How does a small protein grip a surface where lysines and arginines lie among nonpolar side chains and exposed backbone? Charged groups need partners if they are to give up their water, while nonpolar ones need a close fit. An ABM domain-containing protein from Pseudomonadota poses this problem to a 94-residue minibinder.

Target: MTEKDAMMITLISRWELLDGCPLDLKQALDGLAERVREKEPDTWMYMVHLQAPAPLDADNNPIEPPLPAIPLAQQTEVTFVEIYKDESAFSRHVKGSVFQSFLKEYSHYFKQDPARPGWPATLNTTLARVSGVVRDAACRT

Starting binder: MKAKEIIELARERLKRILRRHGIEYDDEDDDVEFDYGLYAIDLDTGIAYMLGPLREEEVEKLTEKDLEEIAELLRKHGFKNVKVKPIPIFEEEQ

Folding the sequences together gives this model.
């Protein structure tokens, strides 16, 4: 059914951290996607990321052994990858308790938009899907 | 007193103010869509702390005196230059 896909919203949202990722923020980020899964059936994908070290060297060879995780104190950005059924689903996410509770407790850890105090200064990229695949393995751990 | 503890005092004051208006505030209700966030804005740092999300009918009950009551509490506890205001979740023309 291709009409659902035509109305779908896909976006990447990048939020700048003011001073690393404090442990309480990290714990909140660890649990955020499950709260979305439980409460928001029309949010079709919601993935939360911190920065990871480069997997390849300058010659495009895998780095062996892999570089260690970037320490929380050195994190500068949280990245969300999101898919919503439609515009109404996106609006419901933004107005909903999961997102608003997260803002209530943690928005002050992020650089805020001077035009909208309290709101993270986000770099949003809205995407139109051309093709895609998702494997079950991408959802593990 | 740490900023987190002072912000919690302001959150409890918000609950009390809303109760004076006949509203039992519940910001964790899964069935509610919110329209605003109430923020304490530290004008010295530019950092805003959310006191809680609000529905439009809750914002309509909050008077300028109610907001100043919360701001004065924050100033008493060390937020020297603070403003308390509701900010719409979706942008509106001002």

All structures and outcomes here are computed, and none comes from an experiment. Each mutant is compared with the baseline, the best design so far.

What does M50→E do to the binder's second strand, where the methionine rests against target L103 and K104?

Result: Predicted binding is much weaker, and no reliable pose emerges. Glutamate might pair with the lysine, but burying its charge beside a leucine probably costs more than that pairing repays.

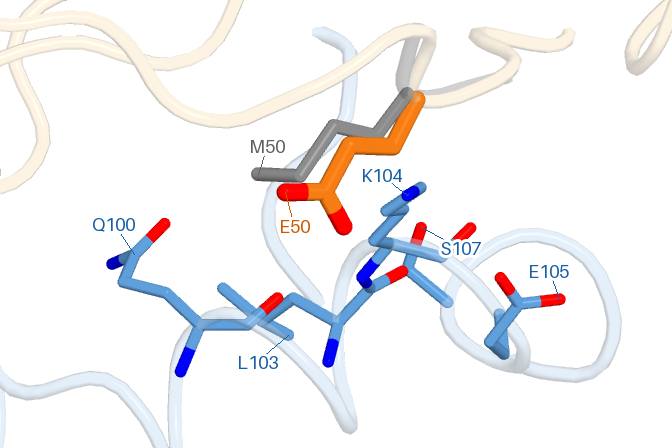
M50→E overlaid on the baseline pose near target L103 and K104, with the old side chain gray, the new one orange and target residues blue. These views use one predicted model apiece and draw its polar contacts as dashes; the description keeps to bonds found in a majority of the models.

What about D30→E + V32→T + E33→L + P53→K? Binder D30 forms a salt bridge with target K39 and a hydrogen bond to S97, and V32 grazes target K95 and G96. Binder E33 lies against target K95, and P53 against target Q100.

Result: The combination is expected to reduce affinity sharply, leaving the pose uncertain. Trading an acid for leucine and adding a lysine may suit this basic surface poorly, though no single replacement can be blamed.

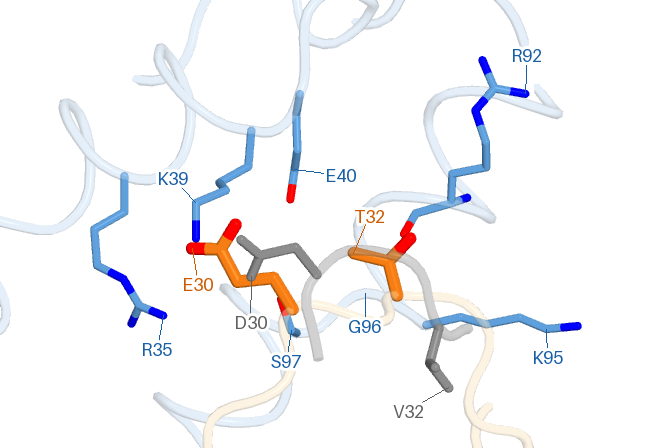
D30→E and V32→T overlaid on the baseline pose near target K39, K95, G96 and S97.

How does A48→K fare? This second-strand alanine touches target P117 and makes a backbone hydrogen bond to target Q112.

Result: Predicted binding is weaker. The lysine still reaches P117, but the hydrogen bond disappears, along with binder I41's contact with P117 and those of binder I47 and Y49 with target H108. A long side chain seems to wedge the strand away.

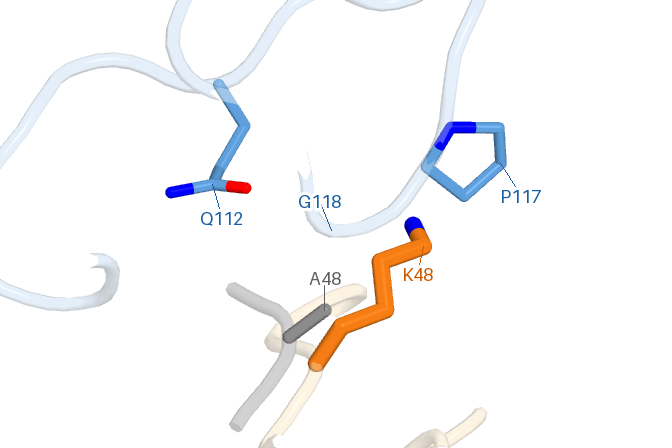
A48→K with target Q112, P117 and G118.

Does E93→P matter, near the binder's C-terminus, where the glutamate has no lasting target contact?

Result: Predicted binding is essentially unchanged, and the baseline stays. Proline makes no steady contact either. Binder D35 loses its salt bridge to target K95, which suggests that this pair is dispensable.

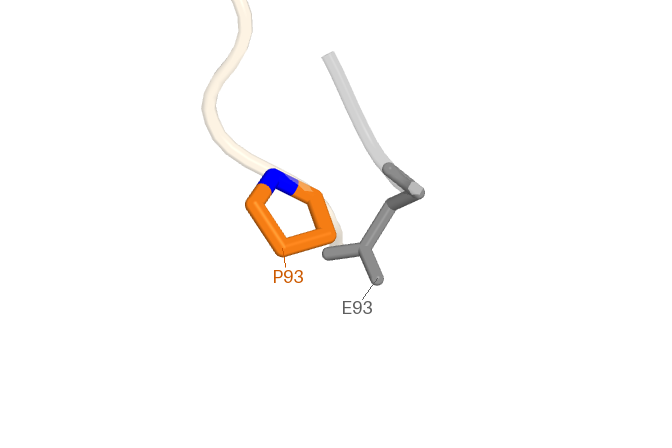
E93→P, with no target residue close enough to show.

What follows from I89→L? This loop isoleucine nestles against target K95, Q100 and W119, and its backbone hydrogen-bonds to target R116.

Result: A large loss of affinity is expected, and the binder cannot be placed with confidence. The two side chains are isomers, so shape is the likely issue: isoleucine branches nearer the backbone, which affects both packing and loop conformation.

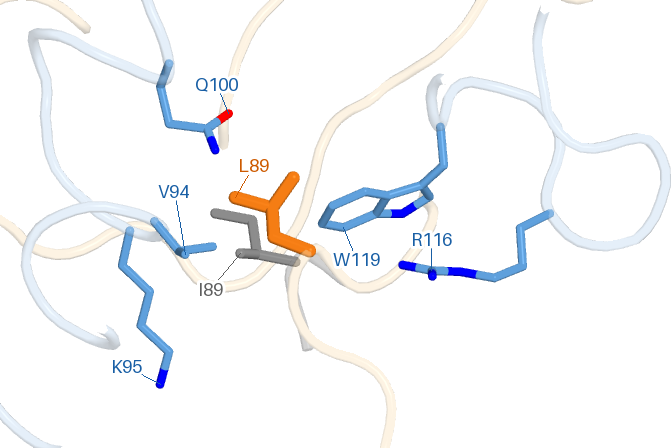
I89→L overlaid on the baseline pose near target K95, Q100, R116 and W119.

And Y49→F, which removes the hydroxyl from a second-strand ring lying against target H108?

Result: Little change in affinity is predicted, so tyrosine stays. Phenylalanine meets H108 too, implying that the ring supplies the contact and the hydroxyl adds little.

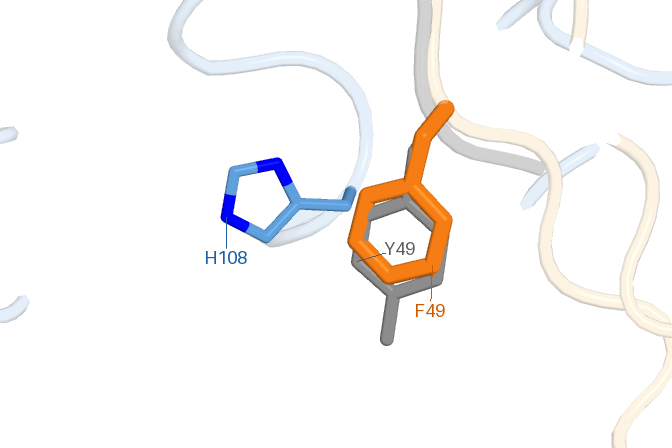
Y49→F beside target H108.

What does A48→G bring? It removes the methyl group from the residue that touches target P117 and bonds through its backbone to target Q112.

Result: Predicted binding is stronger, and this mutant becomes the baseline. Glycine keeps the hydrogen bond but gives up the P117 contact. Binder F90 gains contact with the target's own F90, while binder I47 and I87 loosen from target H108 and P117, respectively. Taken with the lysine mutant, this suggests that the strand settles best with minimal bulk here.

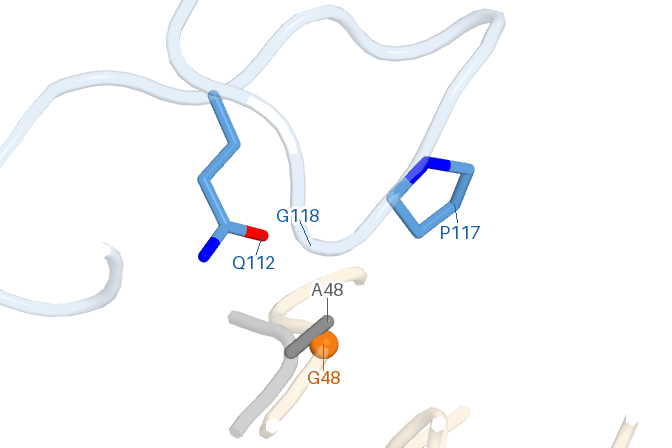
A48→G with target Q112, P117 and G118.

Can A3→V make a difference from the binder's first helix, where alanine has no steady contact with the target?

Result: Predicted binding stays about level, and alanine is retained. Valine also remains clear of the interface, so its extra nonpolar surface presumably finds no use.

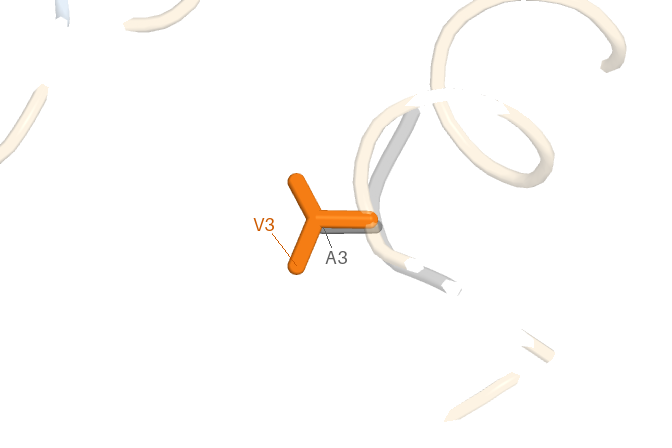
A3→V, with no target residue near enough to draw.

What happens with R11→I in the same helix? The arginine forms a salt bridge with target E105 and a hydrogen bond to the backbone of target K104, while lying against that lysine despite their like charges.

Result: This replacement is expected to reduce affinity. Isoleucine still touches K104 but makes neither polar interaction. Binder E8 also ceases to crowd the like-charged E105, yet easing these repulsions apparently fails to make up the loss.

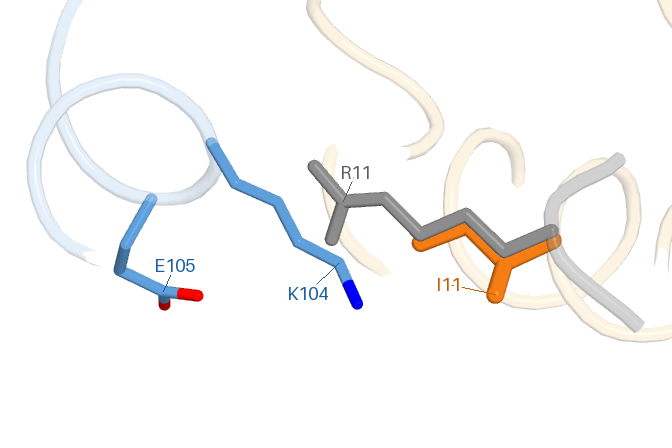
R11→I with target K104 and E105.

How does the target receive D29→N + Y39→F + I87→R + E92→M? Binder D29 brushes target S97, and first-strand Y39 lies on target G118 and W119, hydrogen-bonding to the latter. Third-strand I87 only skims target R116, P117 and W119, and binder E92 has no steady partner.

Result: Together they are expected to enhance affinity, and all are carried into the baseline. Binder M92 now lies against target F99, L103 and W119. Binder R87 rests on R116 and W119 and hydrogen-bonds to the P117 backbone. F39 keeps the ring contacts without the hydrogen bond, and N29 still brushes S97.

Binder M50 and the backbone of binder P88 also engage W119, while the binder's D35 salt bridge and some of its F90 contacts lapse. Fuller burial of the target's nonpolar patch is a plausible explanation, but the credit cannot be divided among the replacements.

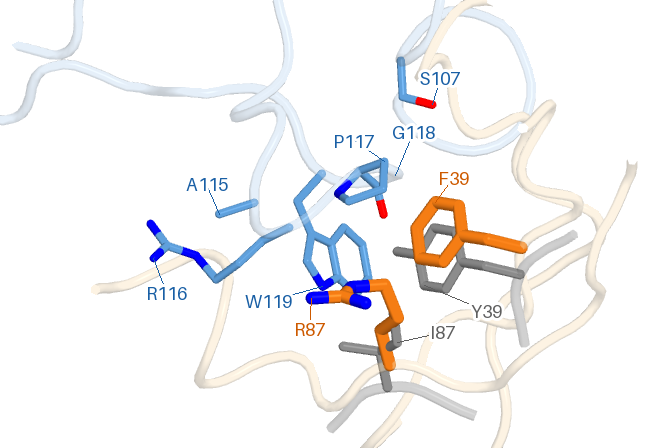
Y39→F and I87→R with target R116, P117, G118 and W119.

What is the effect of G37→A, where a first-strand glycine makes only glancing contact with target W119?

Result: Predicted binding is weaker. The methyl group does meet W119, binder E33 reaches target R92, and the binder's D35 salt bridge returns, but binder F34 leaves target Q100. Even a methyl may nudge the neighboring loop out of place, so added contacts need not mean a better fit.

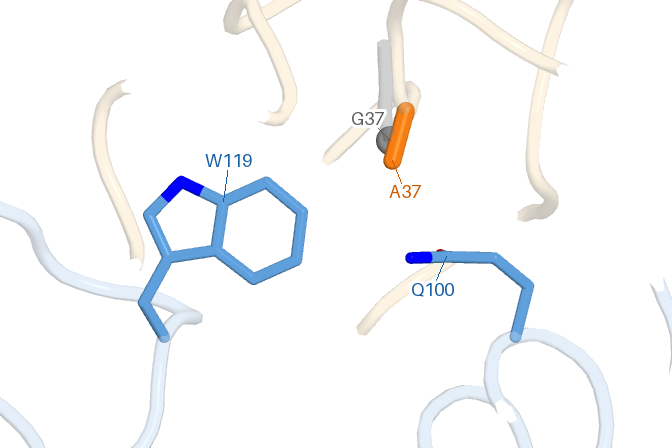
G37→A with target Q100 and W119.

What about G52→D, at a second-strand position that just grazes target K104?

Result: Affinity is expected to fall steeply, and no dependable pose is found. A nearby lysine does not guarantee a useful salt bridge. There may be no room for a side chain, or the strand may need glycine's backbone freedom.

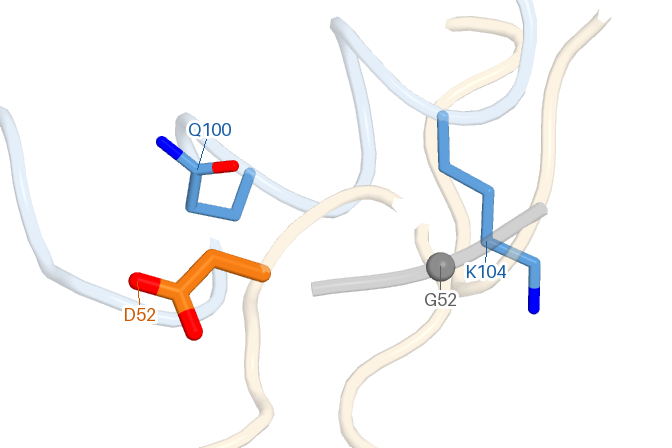
G52→D overlaid on the baseline pose near target Q100 and K104.

How does E93→A behave, now that the baseline places this glutamate against target V94?

Result: Predicted binding is far weaker, with the pose in doubt. Proline was tolerated when this position made no steady contact. With binder M92 now engaged, the tail may depend more on its neighbor, although the V94 contact hardly explains so large a change.

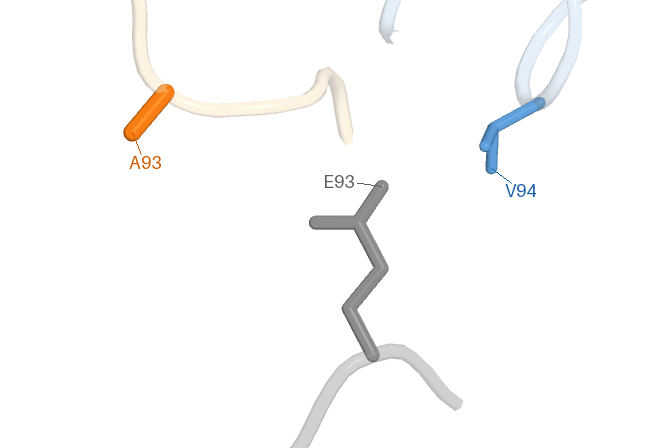
E93→A overlaid on the baseline pose beside target V94.

What comes of E33→D + F34→Q + I47→G + P88→R? Binder E33 touches target K95. Binder F34 covers target G96, S97 and Q100 and shares a backbone hydrogen bond with K95. Binder I47 skims target L18, H108 and Q112, and the backbone of binder P88 bonds to target W119.

Result: The set is expected to reduce affinity greatly, and it yields no trustworthy pose. Losing an aromatic ring, loosening a strand or removing a rigid proline could each contribute, and their effects cannot be separated.

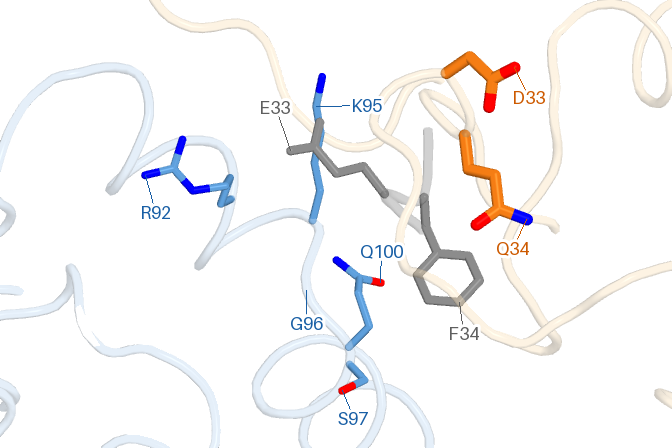
F34→Q and E33→D near target K95, G96, S97 and Q100.

How does E91→Y play out, where a loop glutamate lightly touches target R116 and W119?

Result: Predicted binding is much weaker. Tyrosine only grazes R116. Binder F90 reaches W119 and the binder's D35 salt bridge reappears, but binder M50 loses W119 and binder M92 loses target L103. The ring may rearrange the tail at the methionines' expense, and it also removes an acid near an arginine.

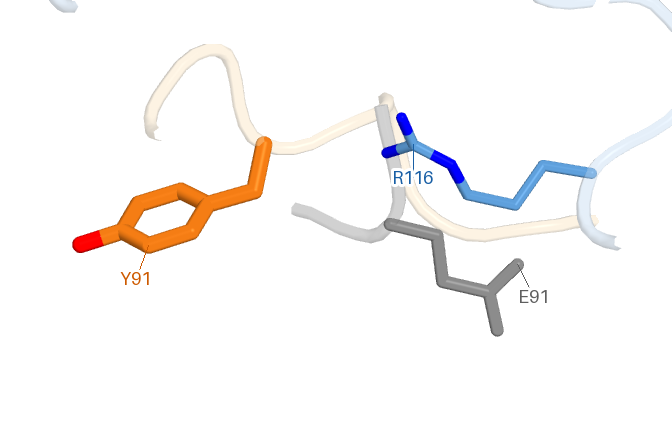
E91→Y beside target R116, with the baseline binder overlaid on the new pose.

What should we expect of V32→F + F34→R + G37→N + G46→M? Binder F34 bonds to the target K95 backbone and covers G96, S97 and Q100. The others touch lightly: V32 at target K95, G37 at target W119, and G46 at target Q112 and P117.

Result: A severe drop in affinity is predicted, with no convincing pose. Crowding at the glycines and an added positive charge near target lysines are both plausible causes, but neither is isolated.

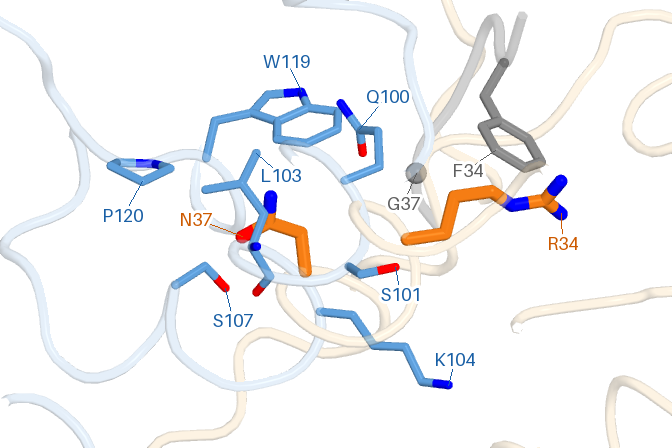
F34→R and G37→N overlaid on the baseline pose near target Q100, K104 and W119.

What does E93→V do, setting a branched nonpolar residue where glutamate meets target V94?

Result: Predicted binding is far weaker, and the pose shifts. Valine finds no lasting contact, binder F34 leaves target S97, and binder M50 leaves target W119. As with alanine, the suggestion is that glutamate helps position the tail in this baseline, though how remains unclear.

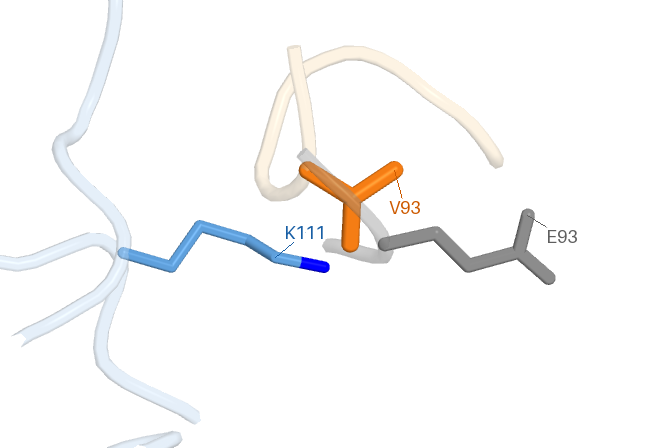
E93→V near target K111, with the baseline binder overlaid on the new pose.

Does L43→K register, in a binder loop where the leucine makes no steady target contact?

Result: It is expected to enhance affinity, and it joins the baseline. Lysine has no steady contact either, though binder E33 now touches target R92. The contacts do not really explain the gain; a polar residue may simply suit this loop better.

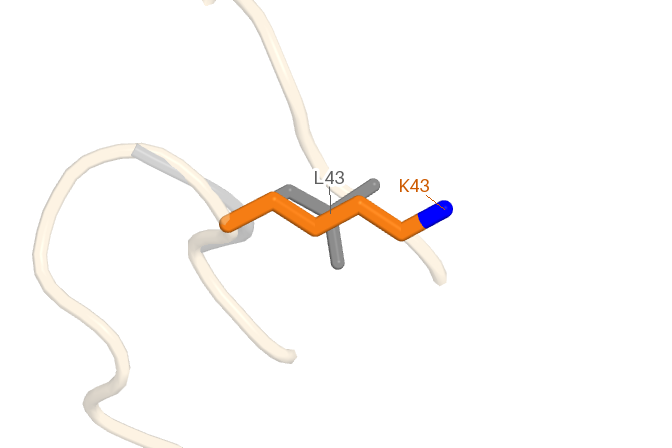
L43→K, with no target residue close enough to show.

What follows from I23→V + F34→Y + F39→R + M92→E? Binder I23 has no steady target contact, while F34 bonds to the target K95 backbone and touches S97 and Q100. Binder F39 lies on target G118 and W119, and binder M92 on target F99, L103 and W119.

Result: Predicted binding is much weaker. V23 stays clear of the target, Y34 loses Q100, and E92 has no steady contact. R39 bonds to the target P117 backbone but sits near the like-charged R116. Binder M50 also loses W119 and binder R87 loses R116, despite new backbone bonds to R116 from binder P88 and I89. Uncovering the nonpolar patch probably matters, though no replacement is tested alone.

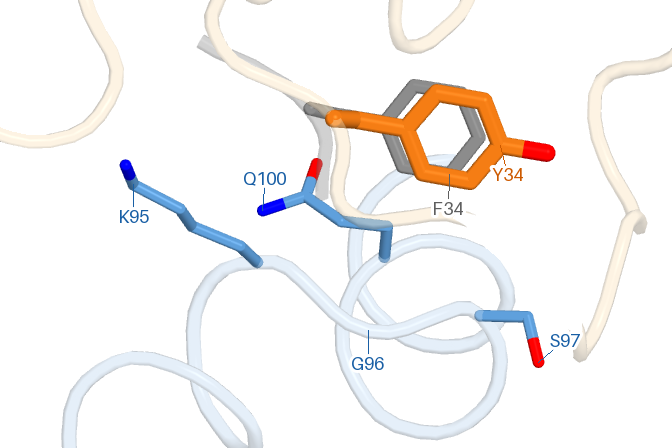
F34→Y with target K95, G96, S97 and Q100.

The best design overall carries D29→N + Y39→F + L43→K + A48→G + I87→R + E92→M. Its predicted binding is far stronger than that of the starting binder, and its interface is modelled with confidence.

Final binder: MKAKEIIELARERLKRILRRHGIEYDDENDDVEFDYGLFAIDKDTGIGYMLGPLREEEVEKLTEKDLEEIAELLRKHGFKNVKVKPRPIFEMEQ

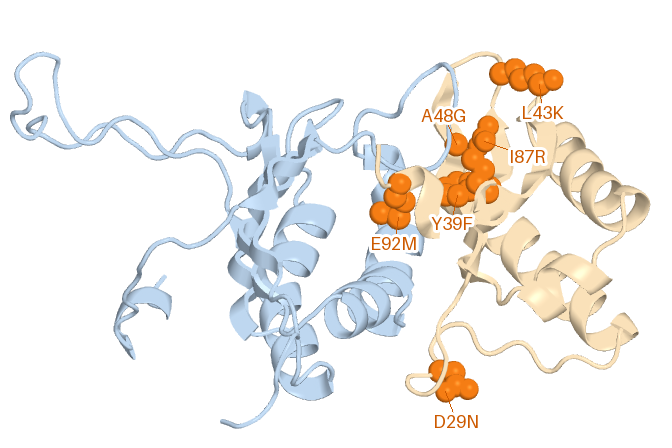
The whole final complex, with the target pale blue, the binder pale orange and side chains that differ from the start shown as orange spheres.

So what does this target want from a binder? The predictions favor nonpolar cover for target F99, L103 and W119, supplied by binder M50, I89, M92 and F39, with R87 alongside. Shape counts, since even leucine substitutes poorly at binder position 89, although the residues at 39, 87 and 92 are supported only as a group. Binder F34 lies against target S97 and Q100, and either tyrosine or phenylalanine at binder position 49 serves target H108.

Around this core, the predictions favor binder R11 facing target E105, and the design retains acids at binder 27 and 30 for target K104 and K39. Glycine is preferred at binder 37, 48 and 52, lysine over leucine at 43, and glutamate at 91 and 93 once the tail is engaged. They argue against putting charge into the nonpolar patch, adding bulk at those glycines, or assuming that a lightly touching residue is free to change.